# A nanobody against the N-terminal helix of HypA

The starting design was a 117-residue nanobody, modelled lying along the N-terminal helix of the hydrogenase maturation factor HypA from Haloarculaceae.

Target sequence: MHEFSIAAQILDTAREHAEEEGASYVTRLEIEVGEASHVNPRQLETCMDAAKTDTIAAQATVEIETAAPYAECACGWRGEPAVAENALVYAPDLTCPSCGERIDLAGGDSCRLMSLTVSDEVSDTEESADERESGETA

Starting nanobody: QLQLVESGGGLVQAGGSLRLSCTASGSADVMGWFRQGPGKEREFVAVISKSGAITYYVDSVKGRFTISRDNAKNTLYLQMNSLKSEDTAVYYCAAEIIRGGDWTDYWGKGTRVTVSS

In silico complex, binder last:
């Protein structure tokens, strides 16, 4: 049930953010799954759909994108680390291809809520708000 | 190392109620209950988020079981109502600590629930 635990945490985070904005509903959840995170995106989507029922996000569209690992080097190189040949699991080469120095992952190793969209009911007349503001990155 | 201790199991007649408790030695992110019936594999029962706001149940217990937690006491609960003979199992407390893309699972030793007709 590992993906279920992550789904529960994402939904808690979304609820907290929506409440801070005074919103009544969450309509969209954008989630990034790093390829180096060991989280299964399809399993996470299934768990999100099950867990969001009876929550402020019950009607939310859940969008899950994968993210390639990303690294930065002090020499100015930035990019996706090379992967070891014949690896059956993700195994990045953490050597800068430009200068040969050791590099560290700057992204693609976690699962996180990137943004959410909320619905503010400003009145029973459904006044048009020019923007609905709550697309924050977690 | 997180330690989990269940209590509250026992013998109860069908239609009766029990409340299980699980005390953790420290804080956990997600907590849940699993059970293992005689001759069966361990199965999911219920899960609760750290805040307590997000819960999910296996269909066979929905409306009869309620999961809750008290974070001040590091304690997880399962209120089991309208018990049936098929609820007879060893009930296990589970906890998960999540750090970025890593997680660690912890399990209790279990508490036995027997539902008699």
């Amino acid at each position: 049930m590992h993906e279920f635990s992550i789904a529960a945490q994402i939904l808690d985070t979304a609820r907290e953010h929506a409440e801070e904005e005074g919103a009544s509903y969450v309509t969209r959840l954008e989630i990034e799954v790093g390829e180096a995170s060991h989280v299964n995106p399809r399993q996470l989507e299934t768990c999100m759909d099950a867990a969001k029922t009876d929550t402020i996000a019950a009607q939310a569209t859940v969008e899950i994108e994968t993210a390639a690992p990303y690294a930065e080097c002090a020499c100015g190189w930035r990019g996706e680390p090379a992967v070891a040949e014949n690896a059956l699991v993700y195994a990045p080469d953490l050597t800068c291809p430009s200068c040969g120095e050791r590099i560290d992952l700057a992204g693609g190793d976690s699962c996180r809520l990137m943004s959410l969209t909320v619905s503010d009911e400003v009145s029973d007349t459904e006044e048009s708000a020019d923007e609905r503001e709550s697309g924050e990155t977690a | 190392q997180l330690q989990l201790v269940e209590s509250g199991g026992g013998l109860v007649q069908a239609g009766g109620s029990l409340r299980l408790s699980c005390t953790a030695s420290g804080s956990a992110d997600v907590m849940g209950w699993f059970r293992q019936g005689p001759g069966k594999e361990r199965e999911f029962v219920a899960v609760i988020s750290k805040s307590g706001a997000i819960t999910y149940y296996v269909d066979s217990v929905k409306g009869r079981f309620t999961i809750s937690r008290d974070n001040a006491k590091n304690t997880l609960y399962l209120q089991m109502n309208s018990l049936k003979s098929e609820d007879t199992a060893v009930y296990y407390c589970a906890a998960e600590i999540i750090r970025g893309g890593d997680w660690t699972d912890y399990w209790g030793k279990g508490t036995r629930v027997t539902v008699s007709s």

At the tip of the helix, binder Glu96 hydrogen-bonded to target His2 and Ser5, with binder Trp103 packed alongside. Binder Tyr56 lay against target Phe4, while binder Ser49, Ser51 and Ile54 gathered around target Asp12. Numbering is sequential along each chain and follows no antibody scheme.

All structures and outcomes here were predicted computationally, and none was tested by experiment. Each variant was made by editing the best nanobody so far, called the reference, and was compared with it.

## The two ends of the helix

The first variant, A53W+E96S, changed an alanine resting on target Arg15 and the glutamate bonded to target His2 and Ser5. Predicted binding suffered. Trp53 still met the arginine, but Ser96 only grazed target Ser5. The lost hydrogen bonds were a plausible cause, although the edits were not separated.

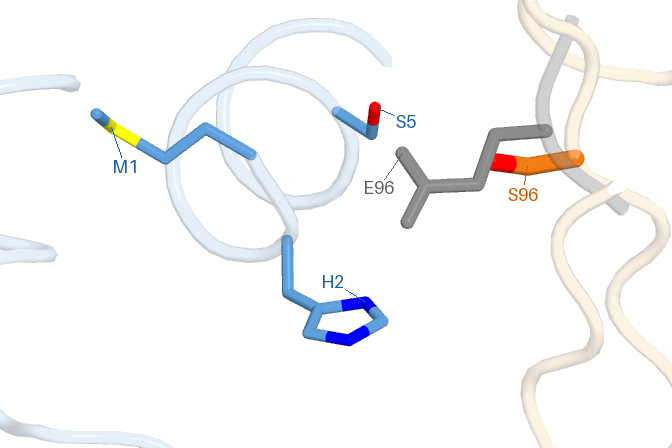
E96S beside target Met1, His2 and Ser5, with the old side chain gray, the new one orange and target residues blue. Each close-up shows one of several predicted models, with close polar atoms joined by dashes; only those that persist from model to model count as bonds in the text.

S51G removed a hydroxyl from a residue that hydrogen-bonded to target Asp12 and Arg15. Our model estimated that this greatly diminished binding, and it could no longer place the nanobody reliably. Glycine probably both sacrificed the side-chain bonds and loosened a loop whose backbone also held target Asp12.

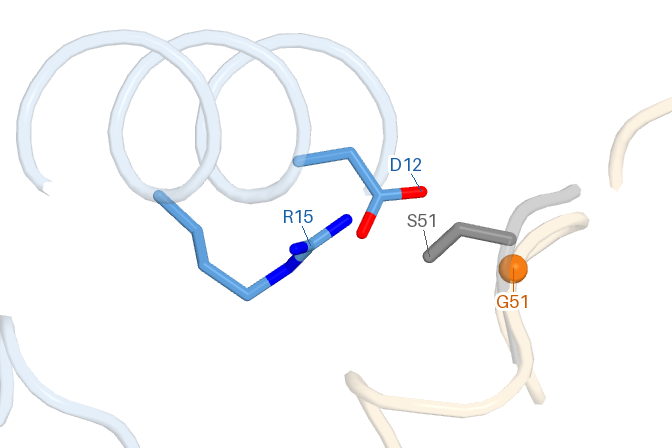
S51G beside target Asp12 and Arg15.

Y56M replaced the ring lying against target Phe4 and Ala50. Predicted affinity was essentially unchanged, and the starting design remained the reference. Methionine kept the contact with target Phe4, suggesting that a flexible hydrophobic chain could stand in for the ring.

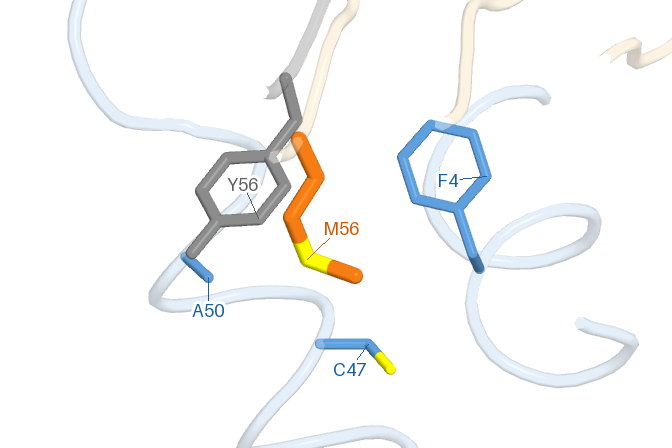
Y56M with target Phe4, Cys47 and Ala50.

E96D shortened the acid bonded to target His2 and Ser5 by one methylene. It was a predicted gain for binding and became the reference. Asp96 kept the bond to target Ser5 and packed against it and Met1, while binder Trp103 gained target Ser5 and Gln9. The shorter acid may have let its loop settle closer to the helix.

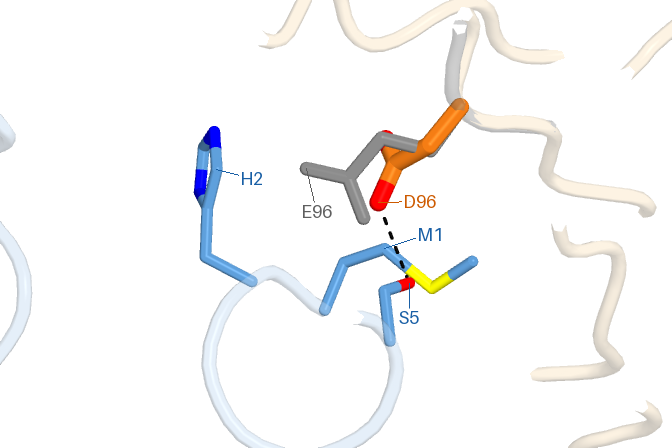
E96D near target Met1, His2 and Ser5, with the old binder laid onto the new pose.

## The helix face and the neighbouring target loop

W103Y+T104Y altered the tryptophan covering target His2, Ser5, Ile6 and Gln9, and a threonine with no persistent contact. Computed binding was largely unaffected, and the pair was not kept. Tyr103 retained all but target Gln9, Tyr104 found no steady partner, and binder Val30 gained target Ala8. The smaller ring at 103 appeared sufficient.

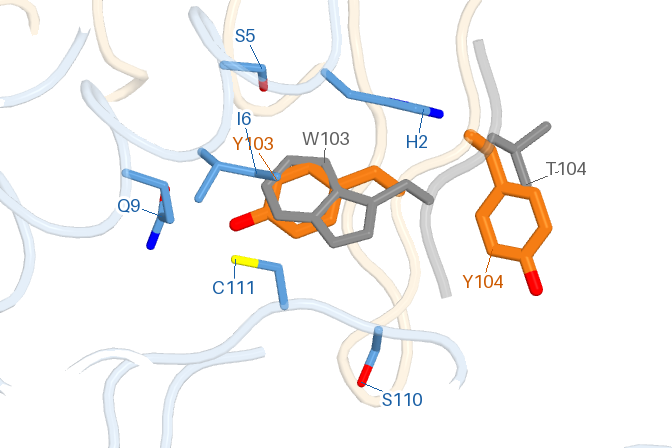
W103Y+T104Y with target His2, Ser5, Ile6, Gln9, Ser110 and Cys111.

S49D+Y56F changed the serine that touched target Ala8 and bonded to Asp12, together with the tyrosine on target Phe4, Ala50 and Ala51. The model estimated a sharp fall in binding and gave no dependable arrangement of the complex. Repulsion between binder Asp49 and target Asp12 seemed likely, though loss of the tyrosine hydroxyl could have contributed.

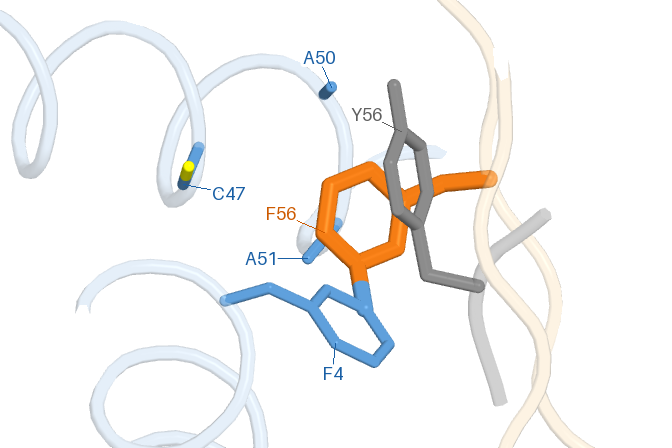
Y56F among target Phe4, Cys47, Ala50 and Ala51.

K50T+D102F replaced a lysine that brushed target Asp12 and an aspartate without a stable partner. Predicted affinity improved, and both edits joined E96D in the reference. Thr50 bonded to target Gln9 through backbone and side chain, and Phe102 lay against Asp109 in a nearby target loop. Binder Val30 and Val47 gained target Gln9 and Ala8, respectively, while binder Asp96 eased away from target Ser5. Either edit might have supplied the benefit, since each added contact.

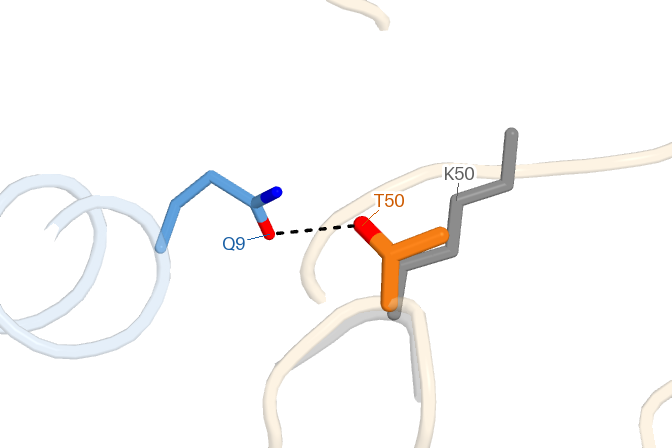
K50T beside target Gln9.

D96E+F102D+W103Y changed the aspartate now only skimming target Met1 and Ser5, the phenylalanine on target Asp109, and the tryptophan on target Ser5, Ile6 and Gln9. The combination was a large predicted loss. Glu96 bonded to target His2 and Ser5, and Tyr103 met target His2 and Ile6, but Asp102 held nothing steadily. Binder Thr50 lost its backbone bond to target Gln9, and binder Ile54 left target Thr55. Bonds regained at the helix tip apparently could not offset the losses elsewhere.

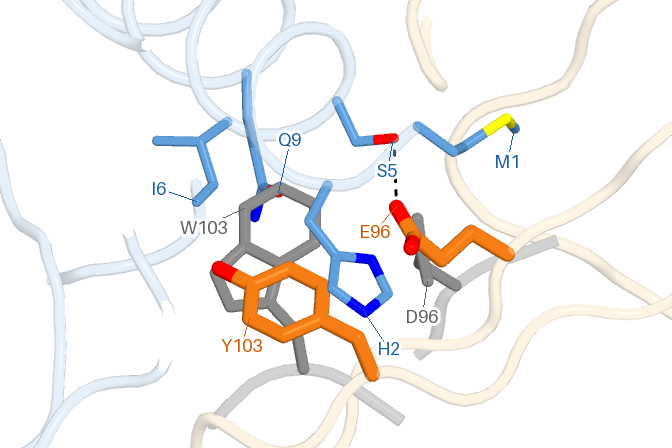
D96E+W103Y with target Met1, His2, Ser5, Ile6 and Gln9.

W103Y alone reduced the ring covering target Ser5, Ile6 and Gln9. Modelled binding stayed about the same, so the reference kept its tryptophan. Tyr103 held target Ser5 and Ile6, and binder Asp105 gained a hydrogen bond to target His2. This suggested that the preceding loss had involved the edits at 96 or 102.

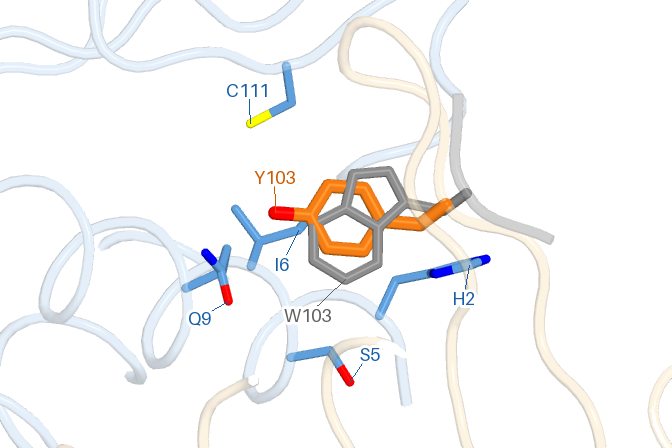
W103Y with target His2, Ser5, Ile6, Gln9 and Cys111.

I54F+W103S enlarged the isoleucine seated among target Ala8, Leu11, Asp12 and Thr55, and removed the ring on target Ser5, Ile6 and Gln9. Our model estimated much weaker binding and left the nanobody's position uncertain. Phenylalanine may have crowded a site suited to isoleucine, serine may have left the helix uncovered, or both.

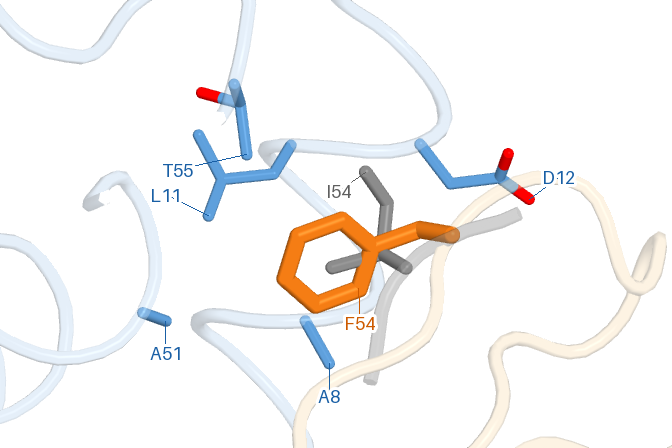
I54F among target Ala8, Leu11, Asp12, Ala51 and Thr55.

G101D added an acid where glycine had lightly touched target Ser110 and Cys111. Predicted affinity was reduced. Asp101 packed against target Ser110 but sat near target Asp109, and binder Thr50 lost its backbone bond to target Gln9. Repulsion between the carboxylates probably outweighed the added packing in this arrangement.

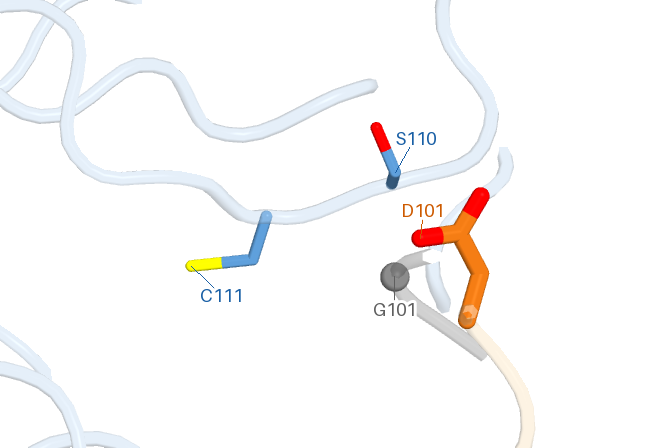
G101D beside target Ser110 and Cys111.

## Around target Phe4 and Ser5

G32I+D96Y+I98T changed a glycine with no lasting contact, the aspartate skimming target Met1 and Ser5, and an isoleucine at the edge of target Gln9. It was a heavy loss for computed binding. Tyr96 packed against target His2 and Ser5, while Ile32 and Thr98 only grazed target Ser5 and Gln9, respectively. The backbone bond from binder Thr50 again disappeared. Added bulk near the helix tip may have shifted the nanobody, but no single edit could be blamed.

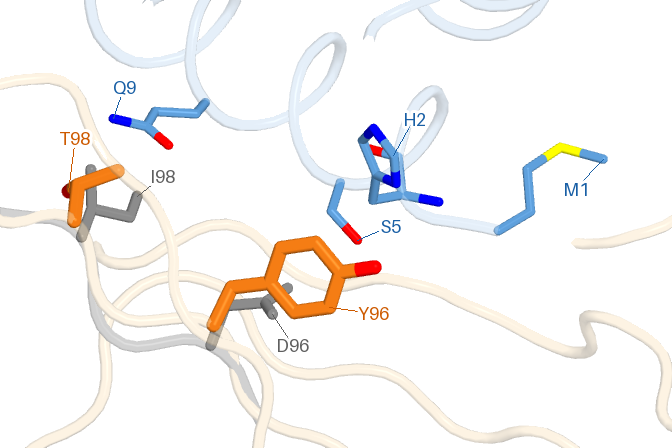
D96Y+I98T with target Met1, His2, Ser5 and Gln9.

V30N+S51G+Y56L replaced the valine on target Ser5 and Gln9, the serine bonded to target Asp12 and Arg15, and the tyrosine on target Phe4, Ala50 and Ala51. Predicted binding suffered severely, and no reliable placement emerged. S51G had done as much alone and could account for the result, leaving the effects of its companions unknown.

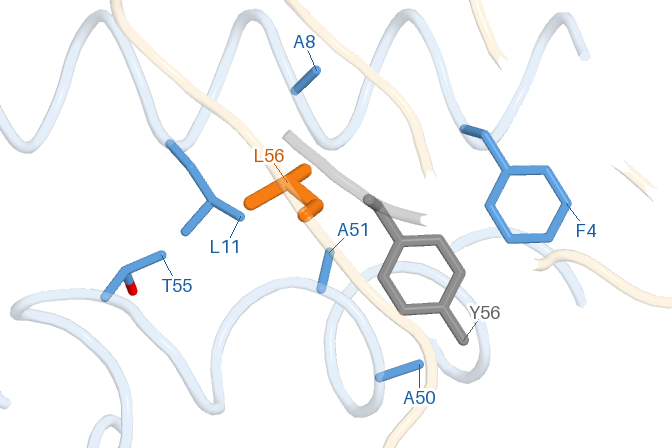
Y56L among target Phe4, Ala8, Leu11, Ala50, Ala51 and Thr55.

G32L+G101D+W103Y altered the glycine without a steady partner, the glycine brushing target Ser110 and Cys111, and the tryptophan on target Ser5, Ile6 and Gln9. The model estimated that this boosted binding, and all three edits entered the reference. Leu32 lightly touched target Phe4 and Ser5, Asp101 lay against target Arg112, and Tyr103 covered target His2, Ser5 and Ile6. Binder Phe34 gained target Phe4, and binder Asp96 bonded to target His2 and packed against Ser5. In exchange, target Gln9 lost its contact with binder Val30 and its backbone bond with binder Thr50, and binder Ile54 left target Thr55.

Since G101D alone had been unfavourable and W103Y neutral, the gain seemed to depend on Leu32 or on the combination. A small repositioning may have given Asp101 a positively charged neighbour in place of a negative one.

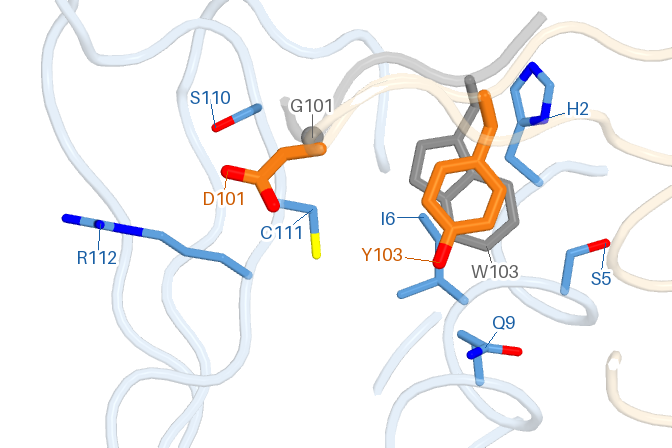
G101D+W103Y with target His2, Ser5, Ile6, Gln9, Ser110, Cys111 and Arg112.

D96E+F102D+Y103W restored the starting residues in place of the aspartate bonded to target His2 and Ser5, the phenylalanine on target Asp109 and Ser110, and the tyrosine on target His2, Ser5 and Ile6. Expected affinity fell. Glu96 and Trp103 both lost target His2, Asp102 made no stable contact, and binder Asp101 moved near target Asp109. A looser hold on the helix tip and renewed repulsion at the loop were both plausible causes.

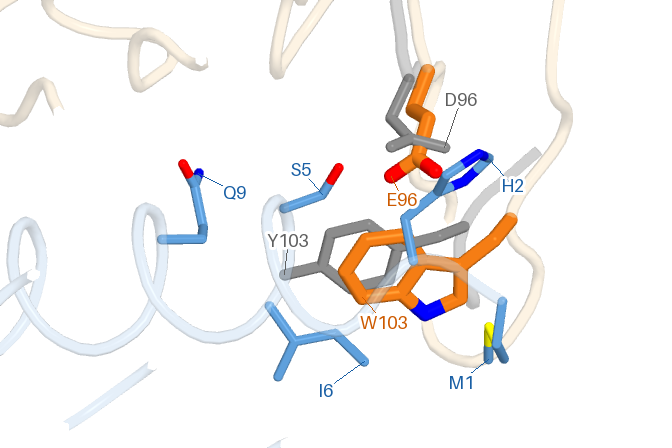
D96E+Y103W with target Met1, His2, Ser5, Ile6 and Gln9.

S49L+Y56R replaced the serine at target Ala8 and Asp12, and a tyrosine that now bonded to the backbone of target Phe4 while packing against Phe4, Ala7, Ala8 and Ala51. The pair was a major predicted loss, with no trustworthy model of the complex. Leucine could not supply the serine's hydrogen bond, and arginine would bring charge into a nonpolar patch, so either might have been responsible.

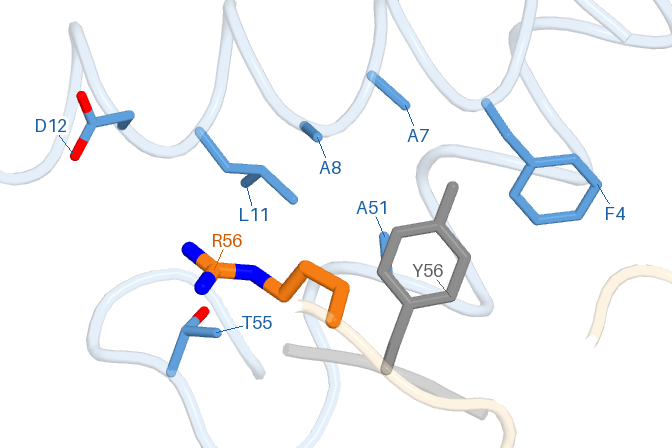
Y56R among target Phe4, Ala7, Ala8, Leu11, Asp12, Ala51 and Thr55.

L32S+Y56V+T104R changed that same tyrosine, the leucine grazing target Phe4 and Ser5, and a threonine just reaching target His2. Modelled binding suffered greatly. Val56 kept only target Phe4 and Ala51, Ser32 skimmed target Ser5, and Arg104 found no lasting partner. Binder Phe34, Asp96 and Phe102 lost their packing against target Phe4, Ser5 and Asp109, respectively, and binder Asp101 approached target Asp109. The smaller side chains at 32 and 56 may have left the interface underfilled.

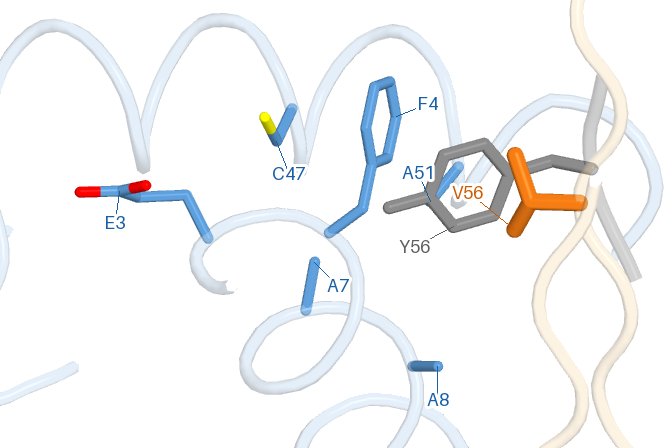
Y56V among target Glu3, Phe4, Ala7, Ala8, Cys47 and Ala51.

## The interface as a whole

The best design carried G32L+K50T+E96D+G101D+D102F+W103Y. It was predicted to bind far better than the starting nanobody, and its interface was modelled with confidence.

Final nanobody: QLQLVESGGGLVQAGGSLRLSCTASGSADVMLWFRQGPGKEREFVAVISTSGAITYYVDSVKGRFTISRDNAKNTLYLQMNSLKSEDTAVYYCAADIIRGDFYTDYWGKGTRVTVSS

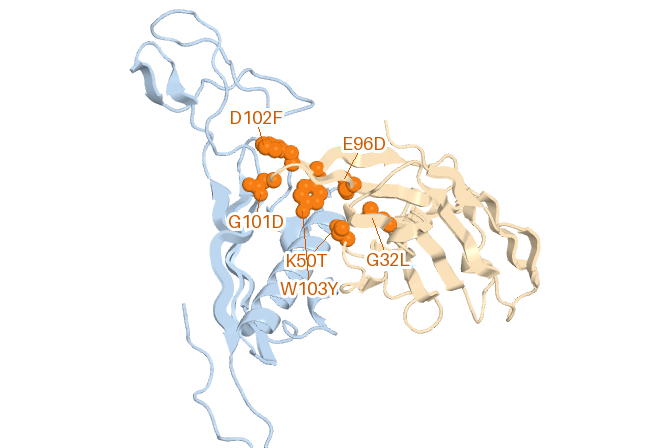
The final complex, with the target pale blue, the binder pale orange and side chains that differ from the start as orange spheres.

The predictions favoured small hydrogen-bond donors around target Asp12, supplied by binder Ser49 and Ser51, with the aliphatic Ile54 beside them and Thr50 bonding to target Gln9. The patch around target Phe4 suited a large, mostly nonpolar residue at binder position 56, where tyrosine was kept and methionine was tolerated in the starting design. At the helix tip, the model preferred aspartate to glutamate at binder position 96 and accepted either tyrosine or tryptophan at 103. Binder Phe102 extended the interface to the target loop, whereas Asp101 was favoured only together with Leu32 and Tyr103, when it met target Arg112.

The clearest things to avoid were glycine at binder position 51 and an acid left close to target Asp109. The predictions also disfavoured charge or bulk at binder position 49, aromatic rings at 54 or 96, arginine or short aliphatic chains at 56, and serine at 96 or 103, although these were seen only in combination with other edits.